Designing a minibinder against a TIGR02530 family flagellar biosynthesis protein

The surface this binder covers on its target, a TIGR02530 family flagellar biosynthesis protein from Pseudalkalibacillus, has three parts. A helix presents histidine, lysine and arginines, a set of strands mixes hydrophobic and polar side chains, and an acidic helical stretch runs into a loop whose backbone is open to hydrogen bonding. The binder has 90 residues and meets this surface with its first and third helices. All structures and outcomes here are computed predictions, and none comes from an assay.

Target sequence: MQRIYQSPITSSIQPNSKVVASNKRDTSTFKDYLHGQVKELKVSKHAGTRLAERNINIDQPTWDRISIKLSEANDKGIKDSLVLVGEAALVVNTDNNTVITAMNRKEASDHIFSNINGAIVLN

Starting binder sequence: SNMSPAEARELVRRVKSSLKVAYEDVAYYEREAPPGDVEKFRELRELRRQLRELEAERRRVEADPGRDTRRLQRLTKDSERRLLEFLRSQ

Predicted complex (target, then binder):
Amino acid sequence: MQRIYQSPITSSIQPNSKVVASNKRDTSTFKDYLHGQVKELKVSKHAGTRLAERNINIDQPTWDRISIKLSEANDKGIKDSLVLVGEAALVVNTDNNTVITAMNRKEASDHIFSNINGAIVLN
Amino acid sequence: SNMSPAEARELVRRVKSSLKVAYEDVAYYEREAPPGDVEKFRELRELRRQLRELEAERRRVEADPGRDTRRLQRLTKDSERRLLEFLRSQ
């Protein structure tokens, strides 16, 4: 079982409605990969709207890398993580595996993150 | 104060940016919340009250270079914590 997680999170993701509805069409191997490694990463409608408004596109391989790192972080007891990836900064809750908000890197450099107990940096 | 004037100005700048993001978060959920969700609107109203308190302290620090910045720092941390708690529940 590979995979990882999918429904595939597309790089131009809309909040959950399009990713979930359109991508559930039939990839039945989607991936119930909880045991296969990595929980499905969800993007809240809010976070998806922010990514779209900032013209931030995160491709599926990058989402896969984020998910792997979040699983590692959760194993270490990290609950709220800042993920820096390309032009994006994501705040992710690792307990429910959800991106709860997002901003671009310029906004993040000016933002005060005082309640994050972990950070993940990807290219 | 407990930091140099340059450090305090940098803090003020970062708090302004964090406030902008936070107000956008609150406004998004005020618009999207179901009309009968009394508890969510109560939470959003409390979040706005906290953000206004943070904004007022930020203005005081901005206007007075010698003002102690510890209250600004504490309000920033507390406001972010409560905002993240709200966002996690959505």

Each mutant is made from, and compared with, the parent sequence, meaning the best design up to that point.

1. E24L+D25F is predicted to destabilize the complex severely. In the parent sequence, these first-helix carboxylates face the target's basic helix: E24 forms salt bridges with target R50 and R54, while D25 pairs with R50 and hydrogen bonds to target H46. Leucine and phenylalanine can make neither kind of bond, and the mutant has no reliable placement on the target. Leaving the arginines without partners is a plausible cause, though the edits cannot be judged separately.

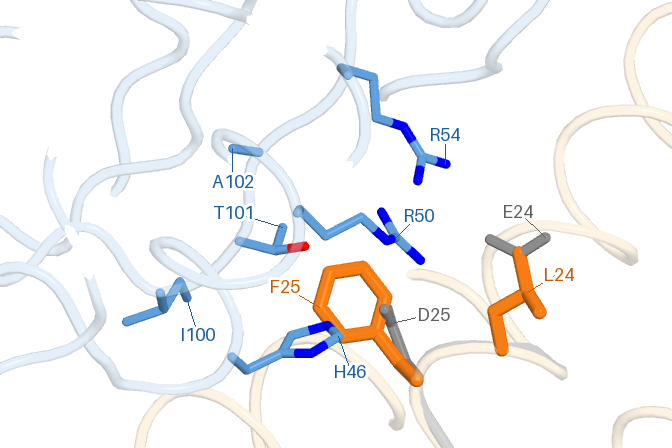
E24L and D25F are overlaid on the parent sequence's pose near target H46, R50 and R54, with old side chains in gray, new ones in orange and target residues in blue. In every panel, a dashed line is a polar contact in that particular model; the description keeps to bonds found in a majority of the models.

2. With Y29W+R88I, predicted binding is greatly reduced. Binder Y29 rests against target H46, and R88, on the third helix, forms a salt bridge with target D80 and lies against target N93. Tryptophan needs more room than tyrosine, and isoleucine gives up both charge and reach. Either could be responsible, since the modelled complex is too uncertain to show new contacts.

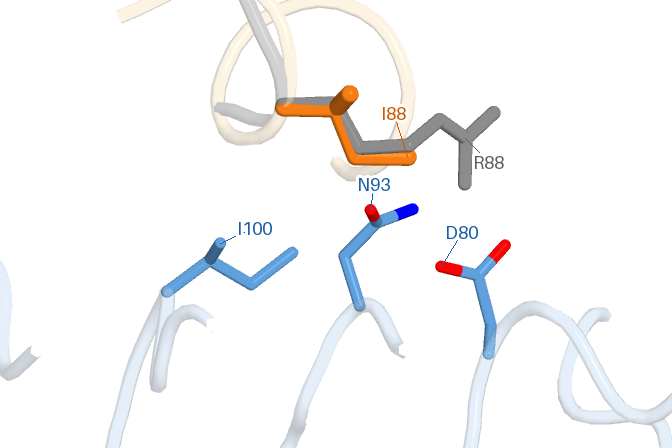
R88I is overlaid on the parent sequence's pose beside target D80, N93 and I100.

3. S17H+E24D is computed to be unfavorable. The small binder S17 sits against target D110, where a histidine ring may be hard to accommodate. Aspartate keeps the charge at binder position 24 but is a methylene shorter, so it may reach target R50 and R54 less well. Both ideas are inferences from the old contacts, as the mutant's docking is uncertain.

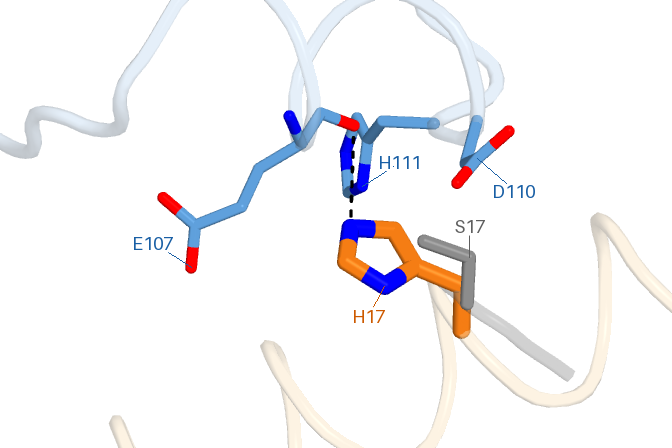
S17H is shown with target E107, D110 and H111.

4. R13Q+Y28E is expected to reduce affinity sharply. Glutamine cannot keep the salt bridge from binder R13 to target D110, and glutamate removes the ring that binder Y28 lays against target H46. No dependable bound structure emerges. Making the binder more negative does not appear sufficient in itself, which is reasonable for a site with acidic as well as basic patches.

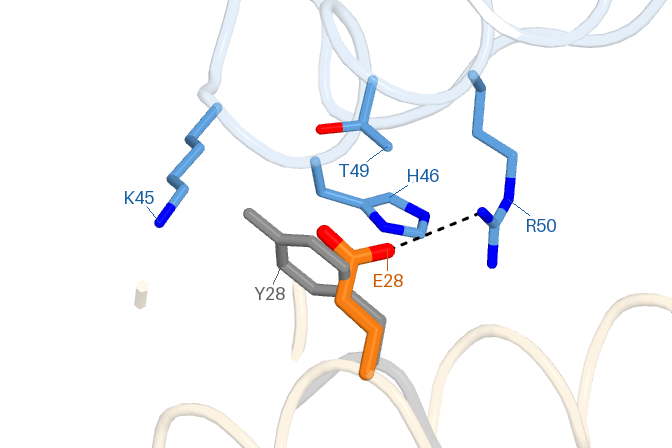
Y28E appears alongside target K45, H46, T49 and R50.

5. V21Q+K77L is predicted to diminish binding. Binder Q21 keeps valine's contact with target H111 and the backbone hydrogen bond to target R50, and adds side-chain hydrogen bonds to R50 and target E107. Binder L77 still touches target S114 but loses the backbone hydrogen bond to target N115. Binder R14 and E80 also lose their bonds to the target backbone at H111 and S114, respectively. The weaker hold on the loop may outweigh what glutamine adds.

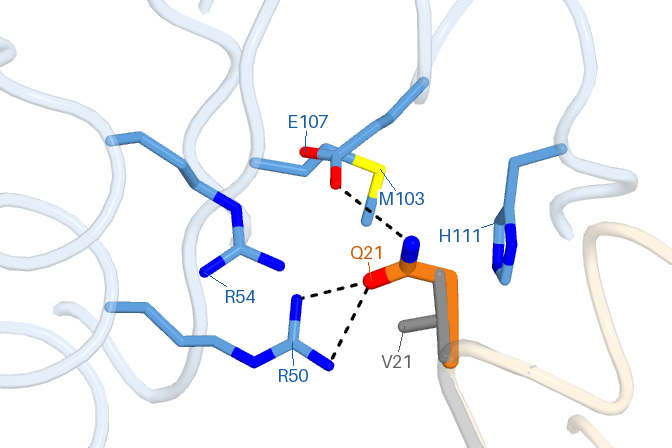
V21Q is drawn among target R50, R54, M103, E107 and H111.

6. For V15S+Y28M, predicted binding is much reduced. Binder V15 only grazes target I112, whereas Y28 lies against target H46. Methionine replaces a flat ring with a flexible chain, and serine removes hydrophobic bulk that might support the binder's own fold. The mutant cannot be placed with confidence, so the cause stays open.

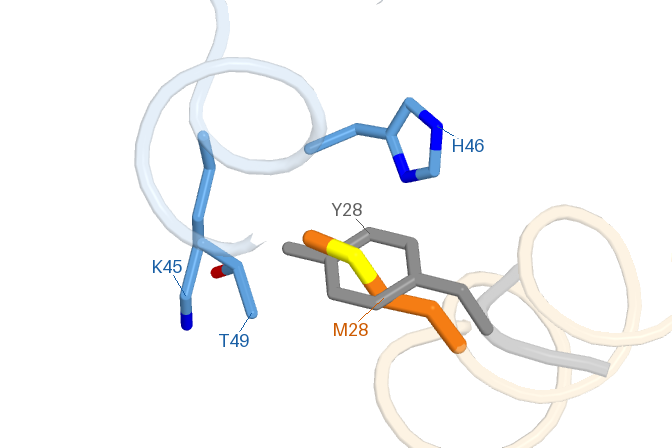
Y28M is shown next to target K45, H46 and T49.

7. Y28K+K77R is expected to reduce affinity. Binder R77 keeps lysine's contacts with target S114 and N115, but K28 only brushes target H46 and T49. Binder Y29 gains a hydrogen bond to H46, and binder L84 and L87 pick up packing on target V91 and H46, respectively. Meanwhile, binder V21 lets go of target R50 and H111, and binder R14 loses its bond to the H111 backbone. A lysine facing a basic helix may shift the fit, though that edit is not tested alone.

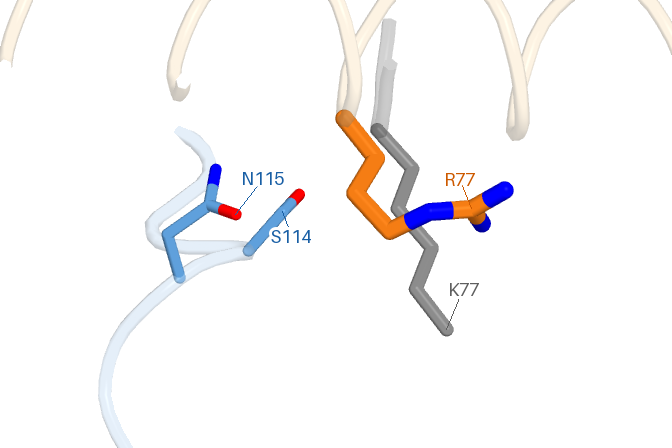
K77R is shown beside target S114 and N115.

8. S17D+R81Y is computed to be highly unfavorable. Binder S17 touches target D110, so an aspartate there would probably bring like charges together. Binder R81 has only a glancing contact with target N115. With no trustworthy arrangement for the mutant, the tyrosine's part is unknown.

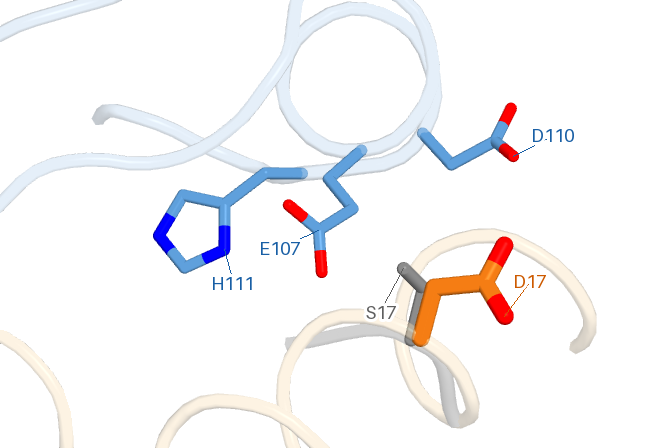
S17D appears with target E107, D110 and H111.

9. With Y28F+E80L, predicted binding is improved, and this mutant becomes the parent sequence. Binder F28 keeps a ring on target H46 and also meets target K45. Binder L80 gives up glutamate's hydrogen bonds to target S114 and N115 and leans on target I112 instead. Nearby, binder K77 stops packing on S114 and moves its backbone hydrogen bond from N115 to S114. Binder L84 reaches target D80, while binder V21 loses its backbone bond to target R50. Added nonpolar contact may pay for the lost polar bonds, but neither edit can take sole credit.

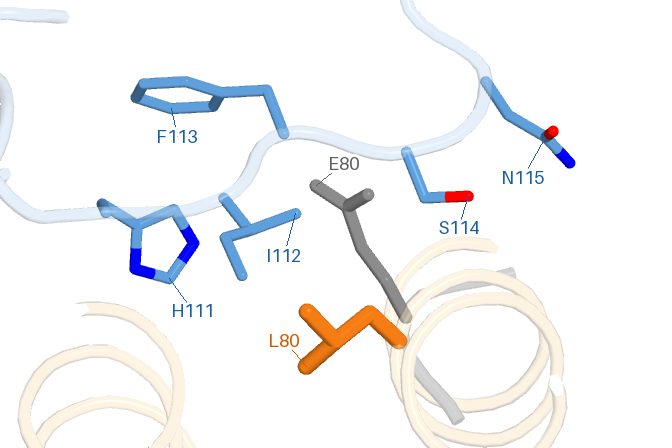
E80L is shown against the target loop from H111 to N115.

10. D25T+L80D is predicted to boost binding, and both edits are carried forward along with F28. Binder T25 gives up the salt bridge to target R50 but still touches and hydrogen bonds to target H46. Binder D80 trades leucine's contact with target I112 for hydrogen bonds to the backbone and side chains of target S114 and N115. Binder K77 recovers its original contacts, L84 leaves target D80, and a like-charge approach between binder K20 and target R54 disappears. A short carboxylate seems well matched to the loop's hydrogen bond donors, although T25 may contribute too.

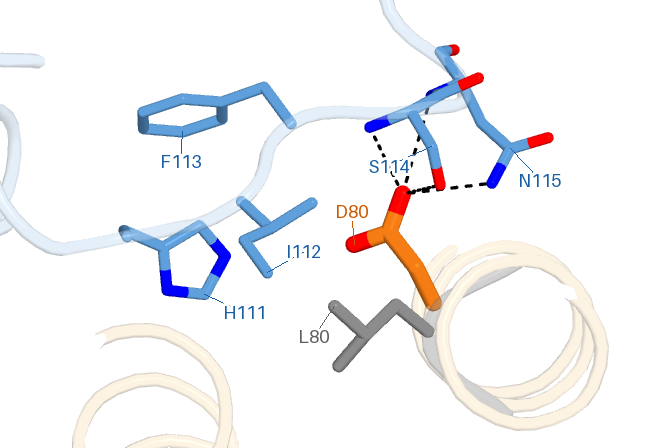
L80D is drawn with target I112, F113, S114 and N115.

11. V21Q+R88H is predicted to diminish binding markedly. Binder V21 sits on target H111, and R88 pairs with target D80 while touching target N93. Histidine is shorter than arginine and mostly neutral, so it is unlikely to preserve that salt bridge. The bound geometry is unresolved. Both mutants carrying Q21 so far have lost ground, as have both lacking R88, so either edit could be at fault.

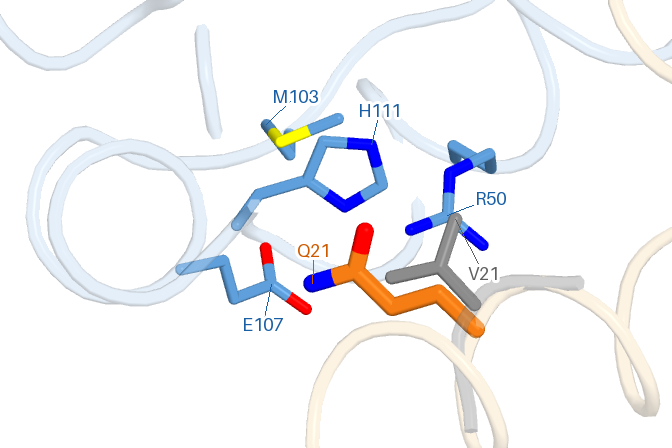
V21Q is overlaid on the parent sequence's pose near target R50, M103, E107 and H111.

12. A large reduction in affinity is expected for R60K+D80E. Binder position 60, on the second helix, makes no lasting contact with the target as either residue. Binder E80 keeps the hydrogen bonds to target S114 and N115 and adds packing against them and target F113. The contacts do not explain this result. Glutamate's extra flexibility could carry a cost, or K60 could affect the binder's fold.

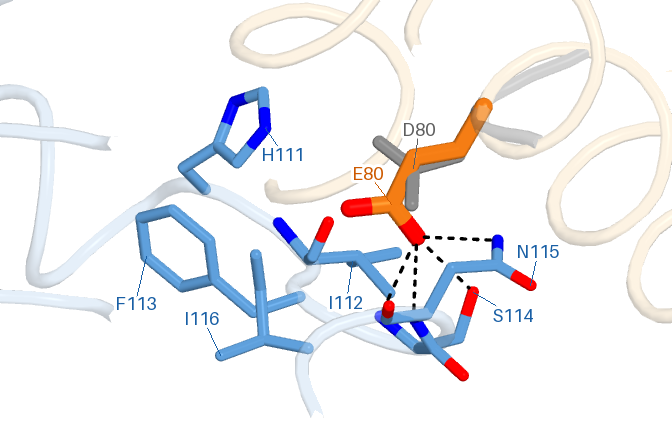
Binder edit D80E is shown along the target loop from H111 to I116.

13. S18F+K77N is predicted to destabilize the complex substantially. Both positions hold the target loop: binder S18 hydrogen bonds to target H111 and the backbone of I112, while binder K77 engages target S114 and N115. Phenylalanine brings a large side chain with no hydrogen bonding group, and asparagine lacks lysine's long aliphatic stem. Either might disturb the fit, but no convincing docked structure is available to check.

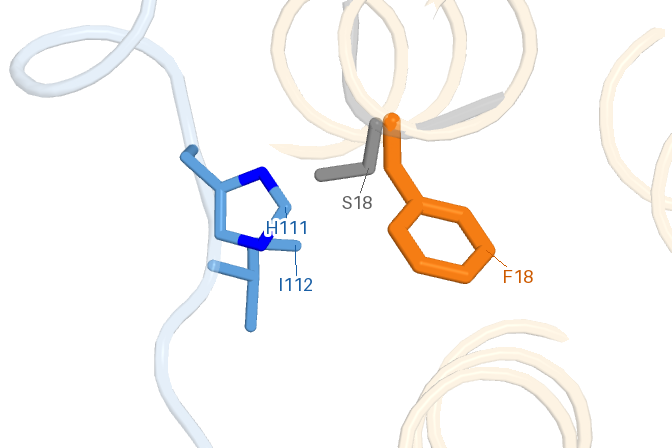
S18F is shown beside target H111 and I112.

14. S18N+V21D is expected to enhance affinity greatly, and it becomes the parent sequence. Binder N18 keeps the hydrogen bond to the target I112 backbone and, in place of serine's bond to target H111, nestles against both residues. Binder D21 stays on H111 while adding a salt bridge and a backbone hydrogen bond to target R50. Binder T25 now hydrogen bonds to R50 as well, and binder R14 gains a bond to the backbone of target D110. Together the edits appear to tie the first helix to both the loop and the basic helix, with D21 perhaps replacing the charge removed earlier at position 25.

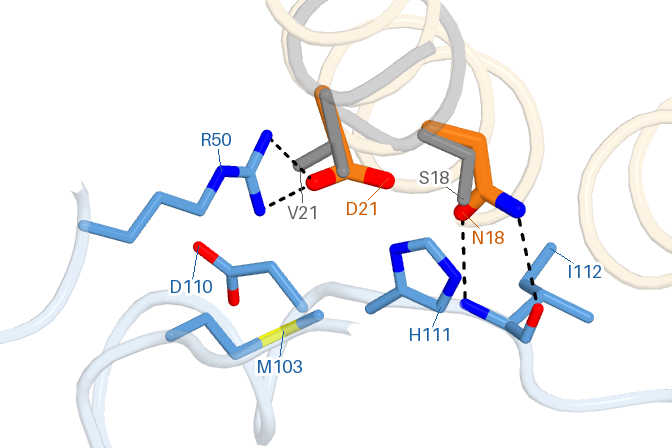
S18N and V21D are drawn among target R50, M103, D110, H111 and I112.

15. Predicted binding is strongly reduced by T25M+R81S. In the parent sequence, T25 touches target H46 and hydrogen bonds to target R50, while R81 now rests on target N115. Methionine has no hydroxyl for that bond, and serine is probably too short to reach N115. The mutant's position on the target is too doubtful to tell which matters more.

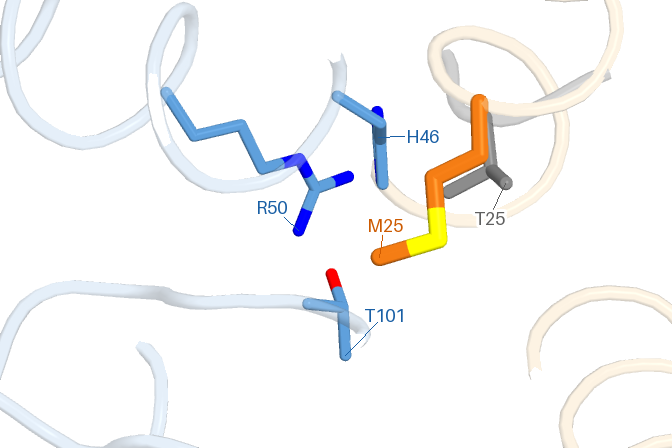
T25M is overlaid on the parent sequence's pose beside target H46, R50 and T101.

16. R14L+T25Y is computed to be very unfavorable. Binder R14 lies along target D110 and I112 and hydrogen bonds to the target backbone at D110 and H111, which a leucine side chain cannot do. Tyrosine may be too large for the space binder T25 occupies by target H46 and R50. The prediction settles on no clear binding mode, as with the earlier phenylalanine and methionine at position 25.

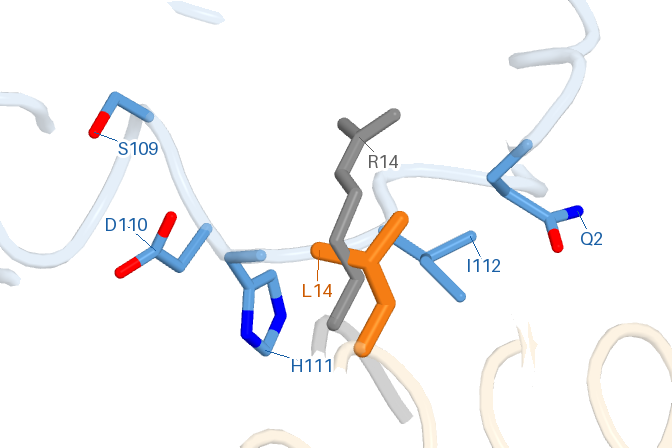
R14L is shown with target S109, D110, H111 and I112.

The best design overall is mutant 14, which carries S18N+V21D+D25T+Y28F+E80D relative to the start. Its predicted binding is greatly improved over the starting design, and its interface is modelled with confidence.

Final binder sequence: SNMSPAEARELVRRVKSNLKDAYETVAFYEREAPPGDVEKFRELRELRRQLRELEAERRRVEADPGRDTRRLQRLTKDSDRRLLEFLRSQ

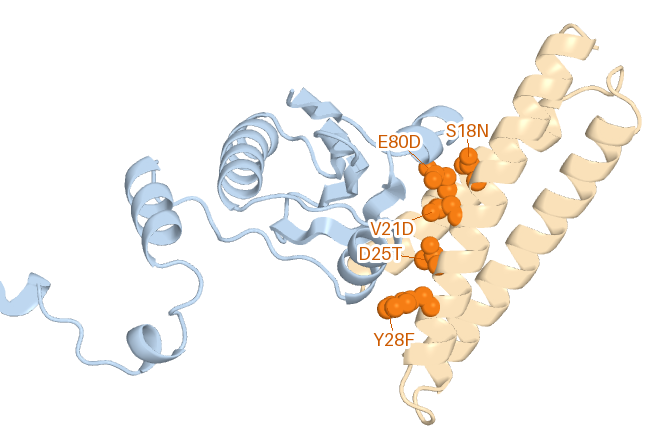
The whole final complex is shown with the target in pale blue, the binder in pale orange and the side chains that differ from the start as orange spheres.

Against the target's basic helix, the predictions favor carboxylates at binder positions 21 and 24, both pairing with target R50 and the latter also with R54. They favor a small polar residue such as threonine at binder position 25 and an aromatic ring at 28, where phenylalanine covers target K45, H46 and T49. Binder Y29 on H46 and a salt bridge from binder E32 to K45 complete this patch.

Along the target's D110 to N115 stretch, the favored binder has arginines at 13 and 14, a small neutral residue at 17, and a compact hydrogen bonding side chain such as asparagine at 18. Aspartate at binder position 80 bonds to target S114 and N115, with binder T76, K77, R81 and L84 also lining the loop. Over the strands, binder L87 covers target I100 and T101, and binder R88 pairs with target D80.

The predictions argue against bulky side chains at binder positions 17, 18 and 25, an acid at 17, glutamine at 21, nonaromatic residues at 28, and giving up the binder's R13, R14, E24, K77, R81 or R88. Because every mutant pairs two edits, these preferences are inferences from combinations, and none is established for a single edit alone.